Shaping a minibinder for a DUF4252 domain-containing protein

This site posed the problem of covering an oily surface with a charged border. On the DUF4252 domain-containing protein from Hanstruepera neustonica, a hydrophobic helix lay beside strands bearing further nonpolar side chains, with lysines and glutamates scattered around them. A binder had to bury the first kind of chemistry without stranding the second. All the structures here were modelled, so every effect on binding is a prediction and none was measured.

Target sequence: MGIMNRFFKVLICLFFVTNSYLSLGQNEISFEINRNVFKDLGEFLITEDGAMLKTMIVPGDFQNLINEAKGDKSFGENVEMGFIEGTKIFFIQEVEQKNEEVVFTLLIMKKAGENQIINLMAFMPNDKKENYYQMIVEAAKSAKIIEE

Starting binder sequence: LSEEDRERASRLIDRAKPHFDDAVSDFSAEEYRDLLDRIDEANEAAGDDPRGEVGRMNRRAAREILERRLAALQ

Modelled complex:
């Protein structure tokens, strides 16, 4: 019964089934992040000790998506969401244990237009989140769509 | 893509796979087919671009899970 994190499940599906770089080939996301730490492997940025970061442009109304996330009662107590302090950037984060591994998942949504949202999504070992969290937040603050 | 980067990406995809599997664990056959179609669309858009290698690895992992679960419903 009752699963779920339906909103979060959809975002996890997007992480796996979309082509964030080539699907956005005519419009790209510009963001500032330390590329000596986050190595660009095309559709993903990866760090030496196990963080993965993907960015994508998602259609949708920013406020409606936030309202859907806040109204999803399937989120457990290990999920936190809100606005990044001093910004209008929304985050959803979860600490989850699978088998013997504790994983930190971070989703960031930034309004980029009337029907455009910049998503940054990251997975990493939970004990590494303090190494990368602020870097990803700064990437989100600097993120914008490059139009041609 | 260096061999080291490919192996690292593979390990990270393996770490993420259980989350995807869990996320789709209660999907309908129609939803599994829709996600498989989206994978086909993404792979078609990516073509053979060398920059798409990790993405193709990731989508292959997702396809394997979706196909297994869809088969179990039939």
């Amino acid at each position: 019964m009752g699963i779920m994190n339906r909103f979060f499940k959809v975002l996890i599906c997007l992480f796996f089934v979309t082509n964030s770089y080539l699907s956005l080939g005519q419009n790209e996301i510009s963001f500032e992040i330390n590329r000596n730490v986050f190595k660009d492997l095309g559709e993903f940025l990866i760090t030496e000790d196990g963080a993965m970061l993907k960015t994508m442009i998602v259609p949708g109304d920013f406020q409606n998506l936030i309202n859907e996330a806040k109204g999803d009662k399937s989120f457990g107590e290990n999920v936190e969401m809100g606005f990044i302090e001093g910004t209008k950037i929304f985050f959803i984060q979860e600490v989850e244990q699978k088998n013997e591994e504790v994983v930190f998942t971070l989703l960031i949504m930034k309004k980029a237009g009337e029907n455009q949202i910049i998503n940054l999504m990251a997975f990493m070992p939970n004990d590494k989140k303090e190494n990368y969290y602020q870097m990803i937040v700064e990437a989100a603050k600097s993120a914008k769509i490059i139009e041609e | 893509l260096s061999e080291e980067d490919r192996e690292r990406a593979s390990r990270l995809i393996d770490r993420a796979k259980p989350h995807f599997d869990d996320a789709v664990s209660d999907f309908s056959a129609e939803e599994y087919r829709d996600l498989l179609d989206r994978i086909d669309e993404a792979n078609e858009a990516a073509g053979d671009d060398p920059r798409g290698e990790v993405g193709r690895m990731n989508r292959r992992a997702a396809r394997e899970i979706l196909e297994r679960r869809l088969a179990a419903l039939q």

The binder was a three-helix protein of 74 residues. Its first helix ran across the target's strands and onto the target's helix, where the second and third helices joined it around the target's Phe16 and Val17. Each variant was built on the baseline, meaning the best design up to that point, and compared with it.

With R8L+R38L+N58L, predicted binding was improved. In the binder's first helix, Leu8 kept the arginine's contact with the target's Ile46 and also reached Glu48. In the second, Leu38 took over the contact with the target's Val17. In the third, Asn58 had hydrogen bonded to the backbone of the target's Phe15 while lying against Phe16 and Phe44, and leucine gave up the bond but kept both aromatic neighbours. Each mutation put a hydrocarbon side chain against a nonpolar partner, which plausibly made burial cheaper, though their shares could not be separated. All three entered the baseline.

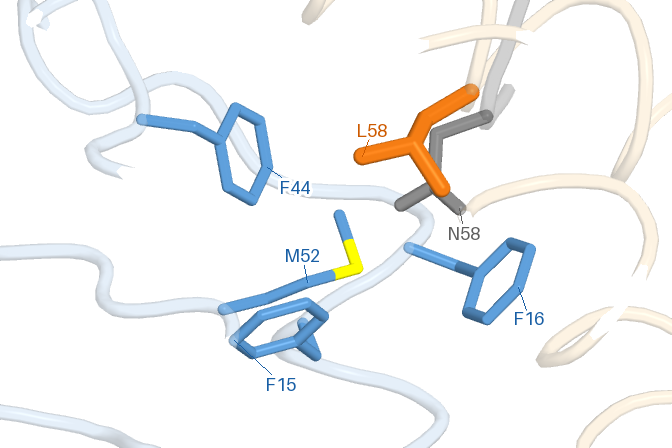
N58L beside the target's Phe15, Phe16, Phe44 and Met52, with the old side chain in gray, the new one in orange and target residues in blue. The close-ups each come from a single predicted structure, whose polar contacts are dashed; only those that persist from model to model count as bonds in the text.

D37E left predicted binding essentially unchanged. Neither aspartate nor glutamate at this position in the binder's second helix made a lasting contact with the target. An extra methylene on an acid outside the interface presumably had little to act on, and the baseline kept Asp37.

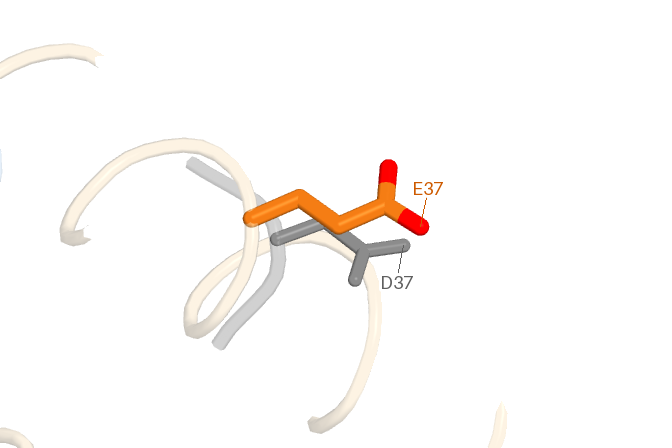
D37E, with no target residue near enough to be drawn.

Predicted binding was reduced by R15A+F20Y+I39Q. The binder's Phe20 had nestled among Ile12, Cys13, Phe16 and Val17 of the target's helix, whereas tyrosine held only Cys13 and Phe16. Gln39 still met the target's Val17, but offered an amide where isoleucine had offered hydrocarbon. The binder's Arg15 only grazed the target in this baseline, and alanine did even less. Adding polar groups against the nonpolar helix was a likely cost, although no single mutation could be blamed. The variant was dropped.

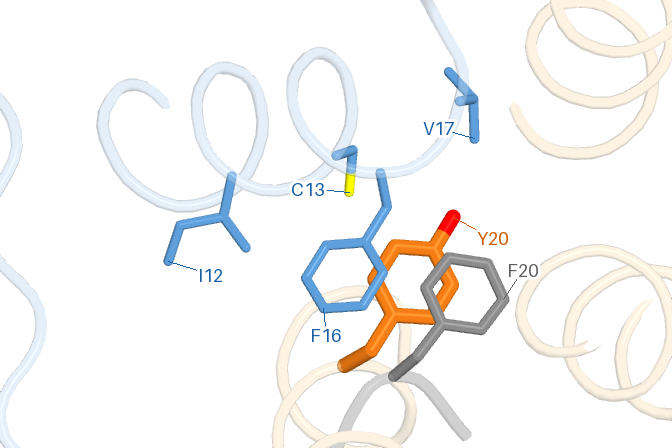
F20Y with the target's Ile12, Cys13, Phe16 and Val17.

For D22E+L38M+A45S, predicted binding was reduced. The binder's Glu22 preserved the aspartate's salt bridge to the target's Lys98, but also came close to the like charge of Glu96. Met38 touched the target's Val17 as leucine had, and Ser45, like the alanine before it, merely brushed the loop around the target's Asn19. Repulsion between the acids or the greater flexibility of methionine may have contributed, but the contact changes were modest and did not settle the cause. The baseline stood.

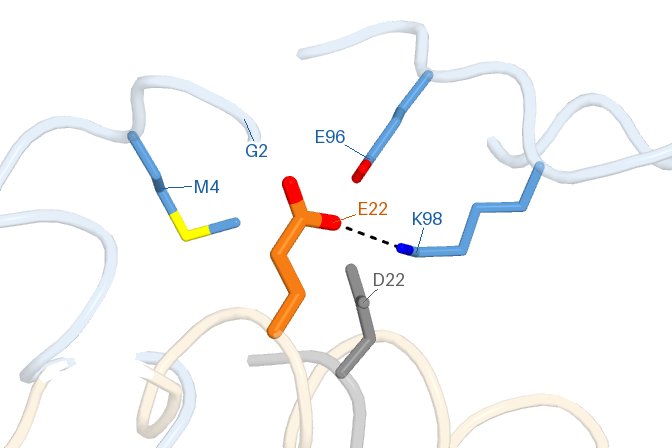
D22E near the target's Met4, Glu96 and Lys98.

The variant D5P+F20W+D26Y sharply reduced predicted binding. Pro5 stayed against the target's Leu41 but could not replace the aspartate's salt bridge to Lys39, and proline can also disturb a helix. Tyr26, in the loop after the binder's first helix, traded a salt bridge with the target's Lys9 for contact with Met1. Trp20 retained only the target's Phe16 from the patch that phenylalanine had covered. Charge pairing at the rim and packing at the centre thus deteriorated together, and none of these mutations was kept.

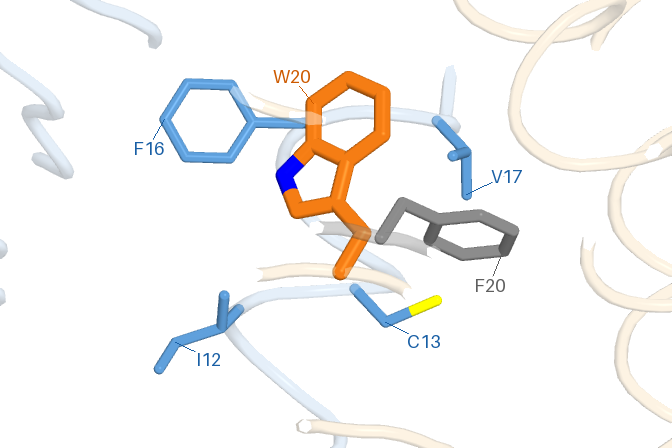
F20W with the target's Ile12, Cys13, Phe16 and Val17.

After A23V+V24T+L58A, predicted binding was about the same. The binder's Val23 touched the target's Lys9 and Ile12, where alanine had touched Met4 and Lys9, and position 24 remained at the fringe of the target's Cys13. Ala58 kept the target's Phe44 but no longer reached Phe16. Elsewhere, the binder's His19 gained a hydrogen bond to the target's Glu96, and the binder's Asp26 paired with Arg6. Gains may have offset losses, or the full leucine at 58 may simply not have been essential. The baseline was retained.

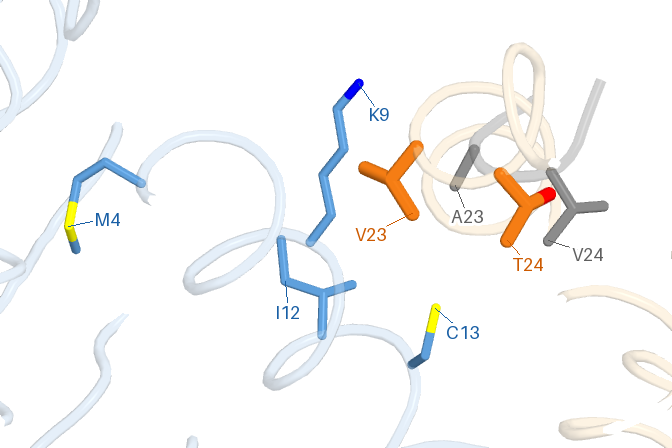
A23V+V24T beside the target's Met4, Lys9, Ile12 and Cys13.

On its own, R51Q reduced predicted binding. Arg51, in the binder's third helix, had formed a salt bridge with the target's Glu28 and a backbone-to-backbone hydrogen bond with Glu43. Glutamine lost both and only skimmed the target's loop from Leu41 to Glu43. The long, positive side chain probably helped hold this end of the helix close enough for the backbones to meet, so the arginine stayed.

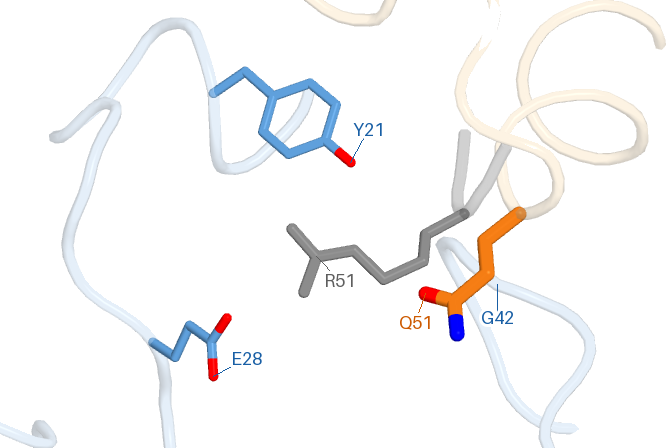
R51Q near the target's Tyr21, Glu28 and Gly42.

Next came L12A+H19I+A62S, and predicted binding was improved. The binder's His19 had sat among the target's Phe8, Ile12, Lys98, Val103 and Phe123, with a hydrogen bond to Glu101. Isoleucine gave up that bond and Phe8 but kept the rest, a largely nonpolar setting that should suit it. Ala12 still met the target's Ile46 and Met52, while the binder's Arg15, Pro18 and Ala23 gained contacts with the target's Val103, Lys98 and Ile12, respectively, hinting that the first helix had settled differently. Ser62, in the third helix, exchanged alanine's packing against the target's Phe16 for a hydrogen bond to its backbone. The three mutations were carried forward together, with the credit unassigned.

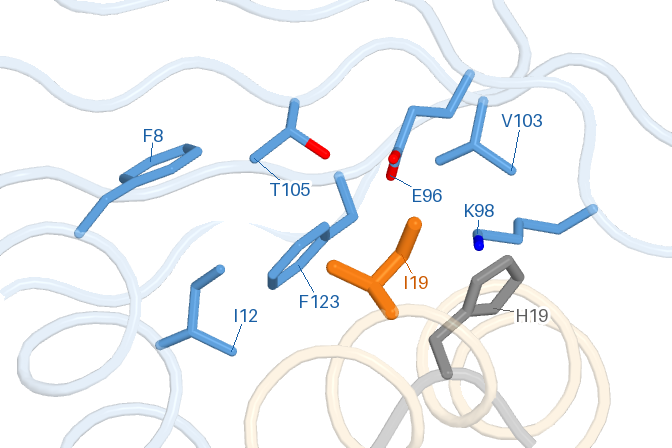
H19I among the target's Phe8, Ile12, Glu96, Lys98, Val103, Thr105 and Phe123.

Predicted binding was effectively unchanged by D26N. The binder's loop aspartate had paired with the target's Lys9, and the neutral asparagine found no steady partner. That salt bridge apparently contributed little, as is common for charge pairs near solvent, where water competes for both partners. Asp26 remained in the baseline.

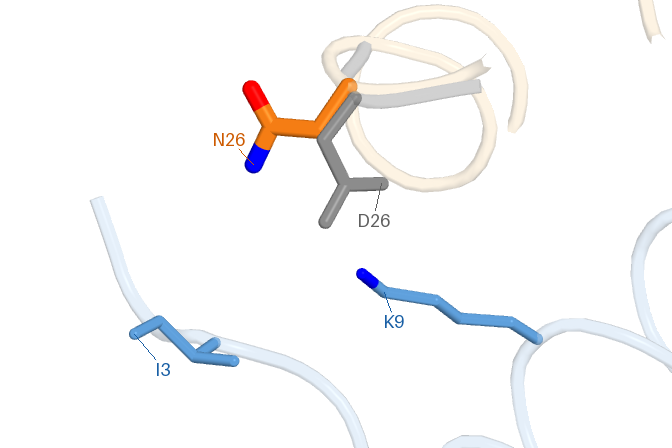
D26N near the target's Ile3 and Lys9.

A16L made no appreciable difference to predicted binding. Leucine in the binder's first helix met the same target residues as alanine, Phe16 and Phe123. Meanwhile the binder's Ala23 lost the target's Ile12, and Ser62 lost its hydrogen bond. There seemed to be room for the larger side chain but no net return on it, and it was not adopted.

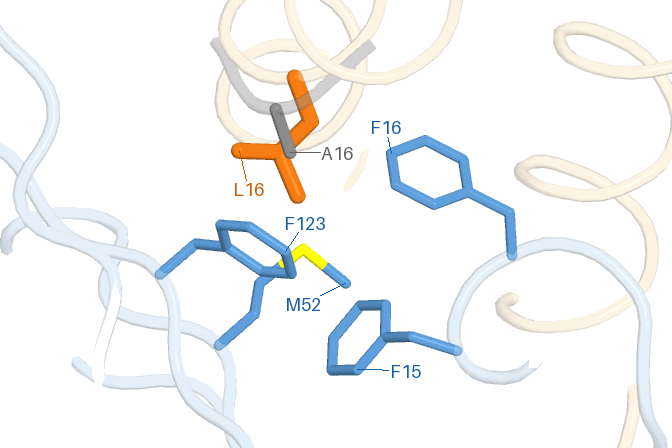
A16L among the target's Phe15, Phe16, Met52 and Phe123.

With A12W, predicted binding was reduced. Tryptophan kept alanine's contacts with the target's Ile46 and Met52, added Gly50 and hydrogen bonded to the backbone of Thr47. One helical turn away, however, the binder's Arg15 lost its hydrogen bond to the backbone of the target's Gly50, along with its packing against Val103 and Pro125. The indole appeared to have won its contacts by crowding out a neighbour, a reminder to look beyond the mutated residue. Alanine was kept.

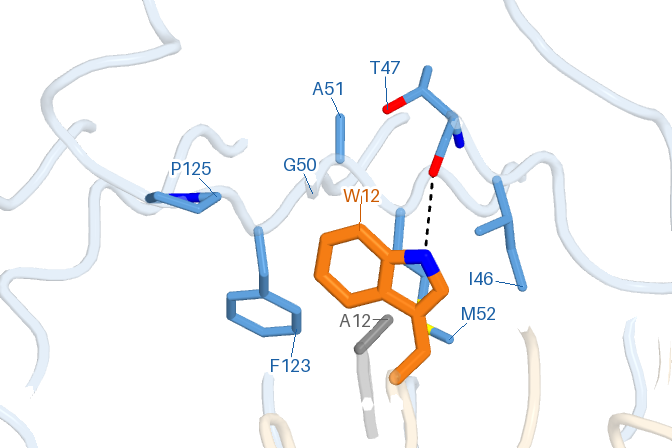
A12W beside the target's Ile46, Thr47, Gly50, Met52, Phe123 and Pro125.

The combination I13M+K17E+E31S left predicted binding much as it was. The binder's Met13 made fuller contact with the target's Met52 than isoleucine had, and position 17 stayed marginal to the target's Phe16 despite its reversed charge. Ser31, in the second helix, lost the glutamate's salt bridge to the target's Arg6. Either these peripheral changes mattered little or they cancelled, and the baseline did not move.

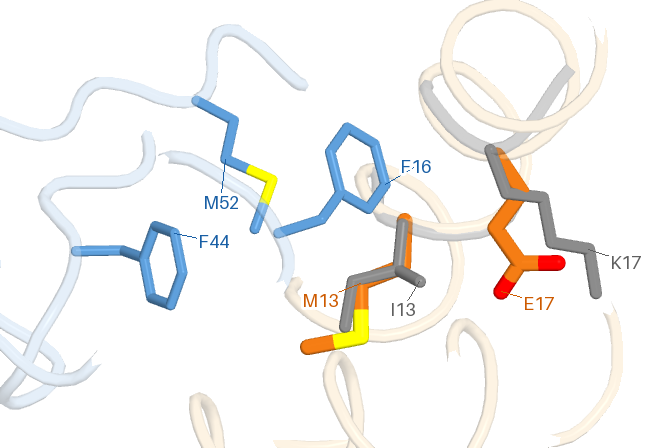
I13M+K17E near the target's Phe16, Phe44 and Met52.

A large reduction in predicted binding followed E31Q+A42D+L58F. Gln31 also lost the bridge to the target's Arg6, but serine had done so without evident harm, which pointed toward the other two mutations. The binder's Ala42 had fitted against the target's Thr18 and Asn19, while aspartate made only glancing contacts around that loop, perhaps because a carboxylate is costly to desolvate in a close fit. Phe58 touched the target's Phe16, Phe44 and Met52, where leucine had touched Phe15 and Phe16, and its rigid ring may have been awkward there. The variant was set aside.

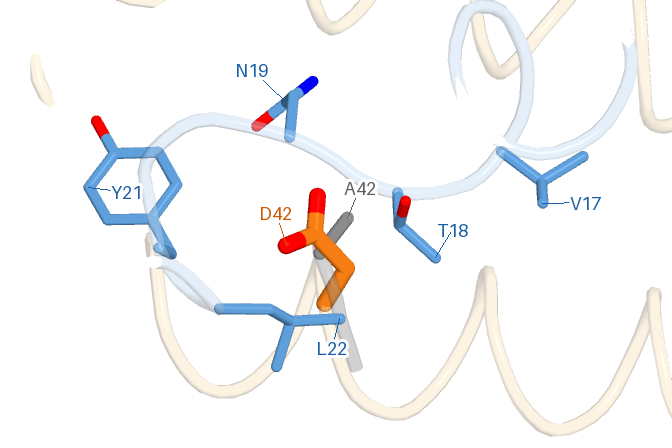
A42D with the target's Val17, Thr18, Asn19, Tyr21 and Leu22.

Under F20W+A23L+L58H, predicted binding was greatly reduced. This time the binder's Trp20 kept the phenylalanine's contacts with the target's Cys13, Phe16 and Val17. Leu23 added the target's Cys13 and a backbone hydrogen bond with Lys9 to what alanine had made, and His58 lay against the target's Phe16 and Phe44 but lost Phe15. The contacts alone did not explain so large a drop. Crowding along the target's helix and burial of a polar imidazole were both possible, and the baseline was left as it was.

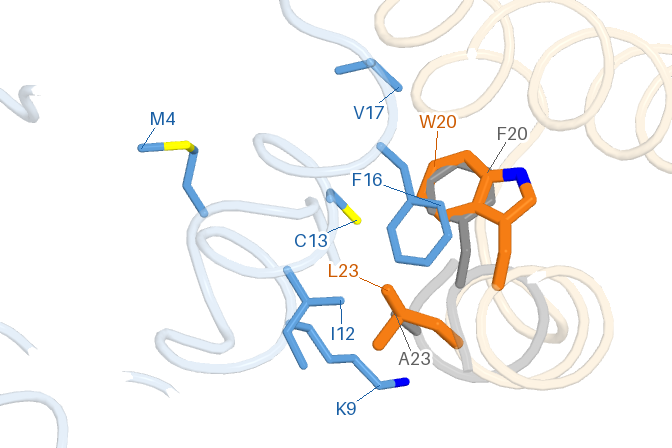
F20W+A23L along the target's Lys9, Ile12, Cys13, Phe16 and Val17.

I19V+F20G+L38N reduced predicted binding. The binder's Val19 kept the target's Ile12, Val103 and Phe123 but fell short of Lys98, and Asn38 placed a polar group against the target's Val17. Gly20 removed the ring that had covered the target's Cys13, Phe16 and Val17, leaving only faint contact with that helix. Lost hydrophobic burial was the natural reading, perhaps compounded by glycine's poor helix propensity. These mutations were discarded.

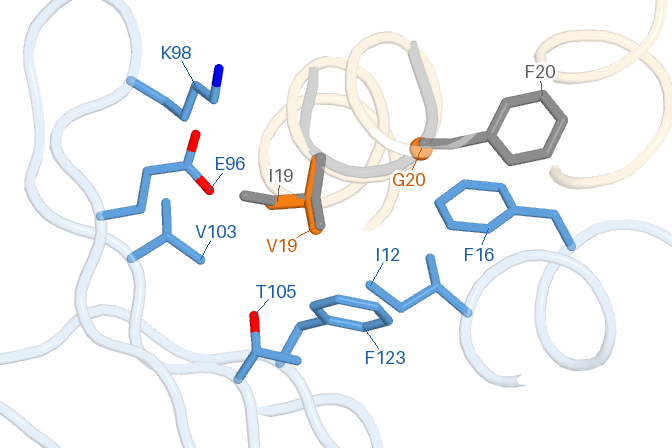
I19V+F20G with the target's Ile12, Phe16, Lys98, Val103 and Phe123.

Predicted binding was improved by S62A, which restored the starting residue. The binder's serine had hydrogen bonded to the backbone of the target's Phe16, and alanine instead rested against that residue. The binder's Ala9 and Ile13 also gained contact with the target's Phe44, and Ile19 with Glu96. The hydroxyl's bond probably did not repay the cost of burying it. This also suggested that the earlier gain from L12A+H19I+A62S had come from one or both of the first two mutations. Ala62 joined the baseline.

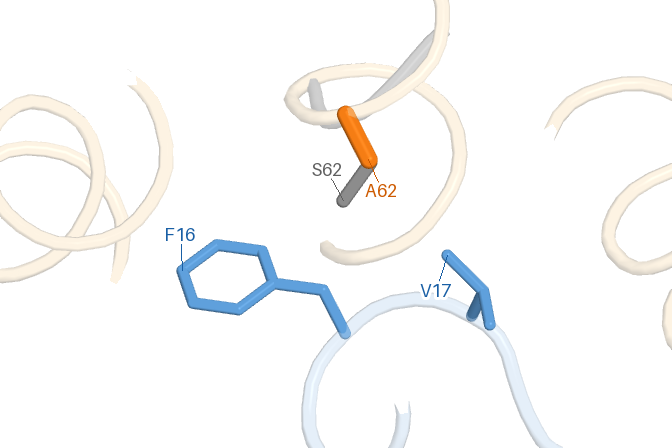
S62A beside the target's Phe16 and Val17.

That variant was the best overall, differing from the start by R8L+L12A+H19I+R38L+N58L. Its predicted binding was greatly improved over the starting design, and its interface was modelled with confidence.

Final binder sequence: LSEEDRELASRAIDRAKPIFDDAVSDFSAEEYRDLLDLIDEANEAAGDDPRGEVGRMLRRAAREILERRLAALQ

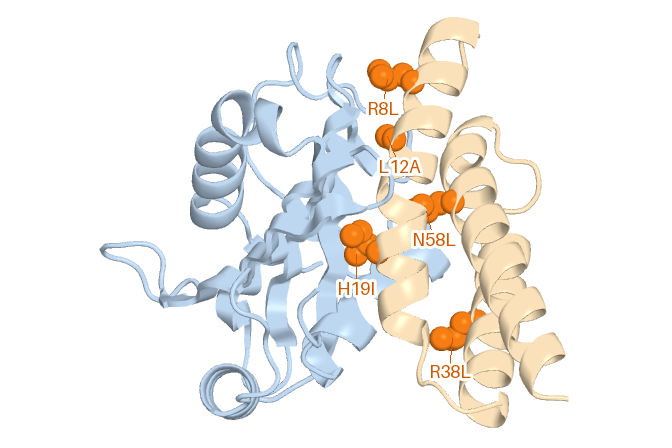
The final complex, with the target in pale blue, the binder in pale orange and side chains that differ from the start as orange spheres.

The predictions favored a close, nonpolar fit around the target's Cys13, Phe16 and Val17, supplied by the binder's Phe20, Leu38, Ile39, Leu58 and Ala62. Every variant that replaced Phe20 fared worse, though each carried other mutations. At binder position 58, leucine was in the best design and alanine was tolerated, while phenylalanine and histidine appeared only in much poorer variants. Along the target's strands, the models favored aliphatic residues on the binder: Leu8 against the target's Ile46, a small Ala12 against Met52, and Ile19 against Val103 and Phe123.

At the rim, the predictions supported keeping the binder's Arg51 and leaving room for its Arg15 to reach the target's Gly50 and Glu101, while the salt bridges from the binder's Asp26 and Glu31 looked dispensable. They argued directly against tryptophan at binder position 12 and serine at 62, and more tentatively against proline at 5, an acid at 42 and polar side chains facing the target's Val17.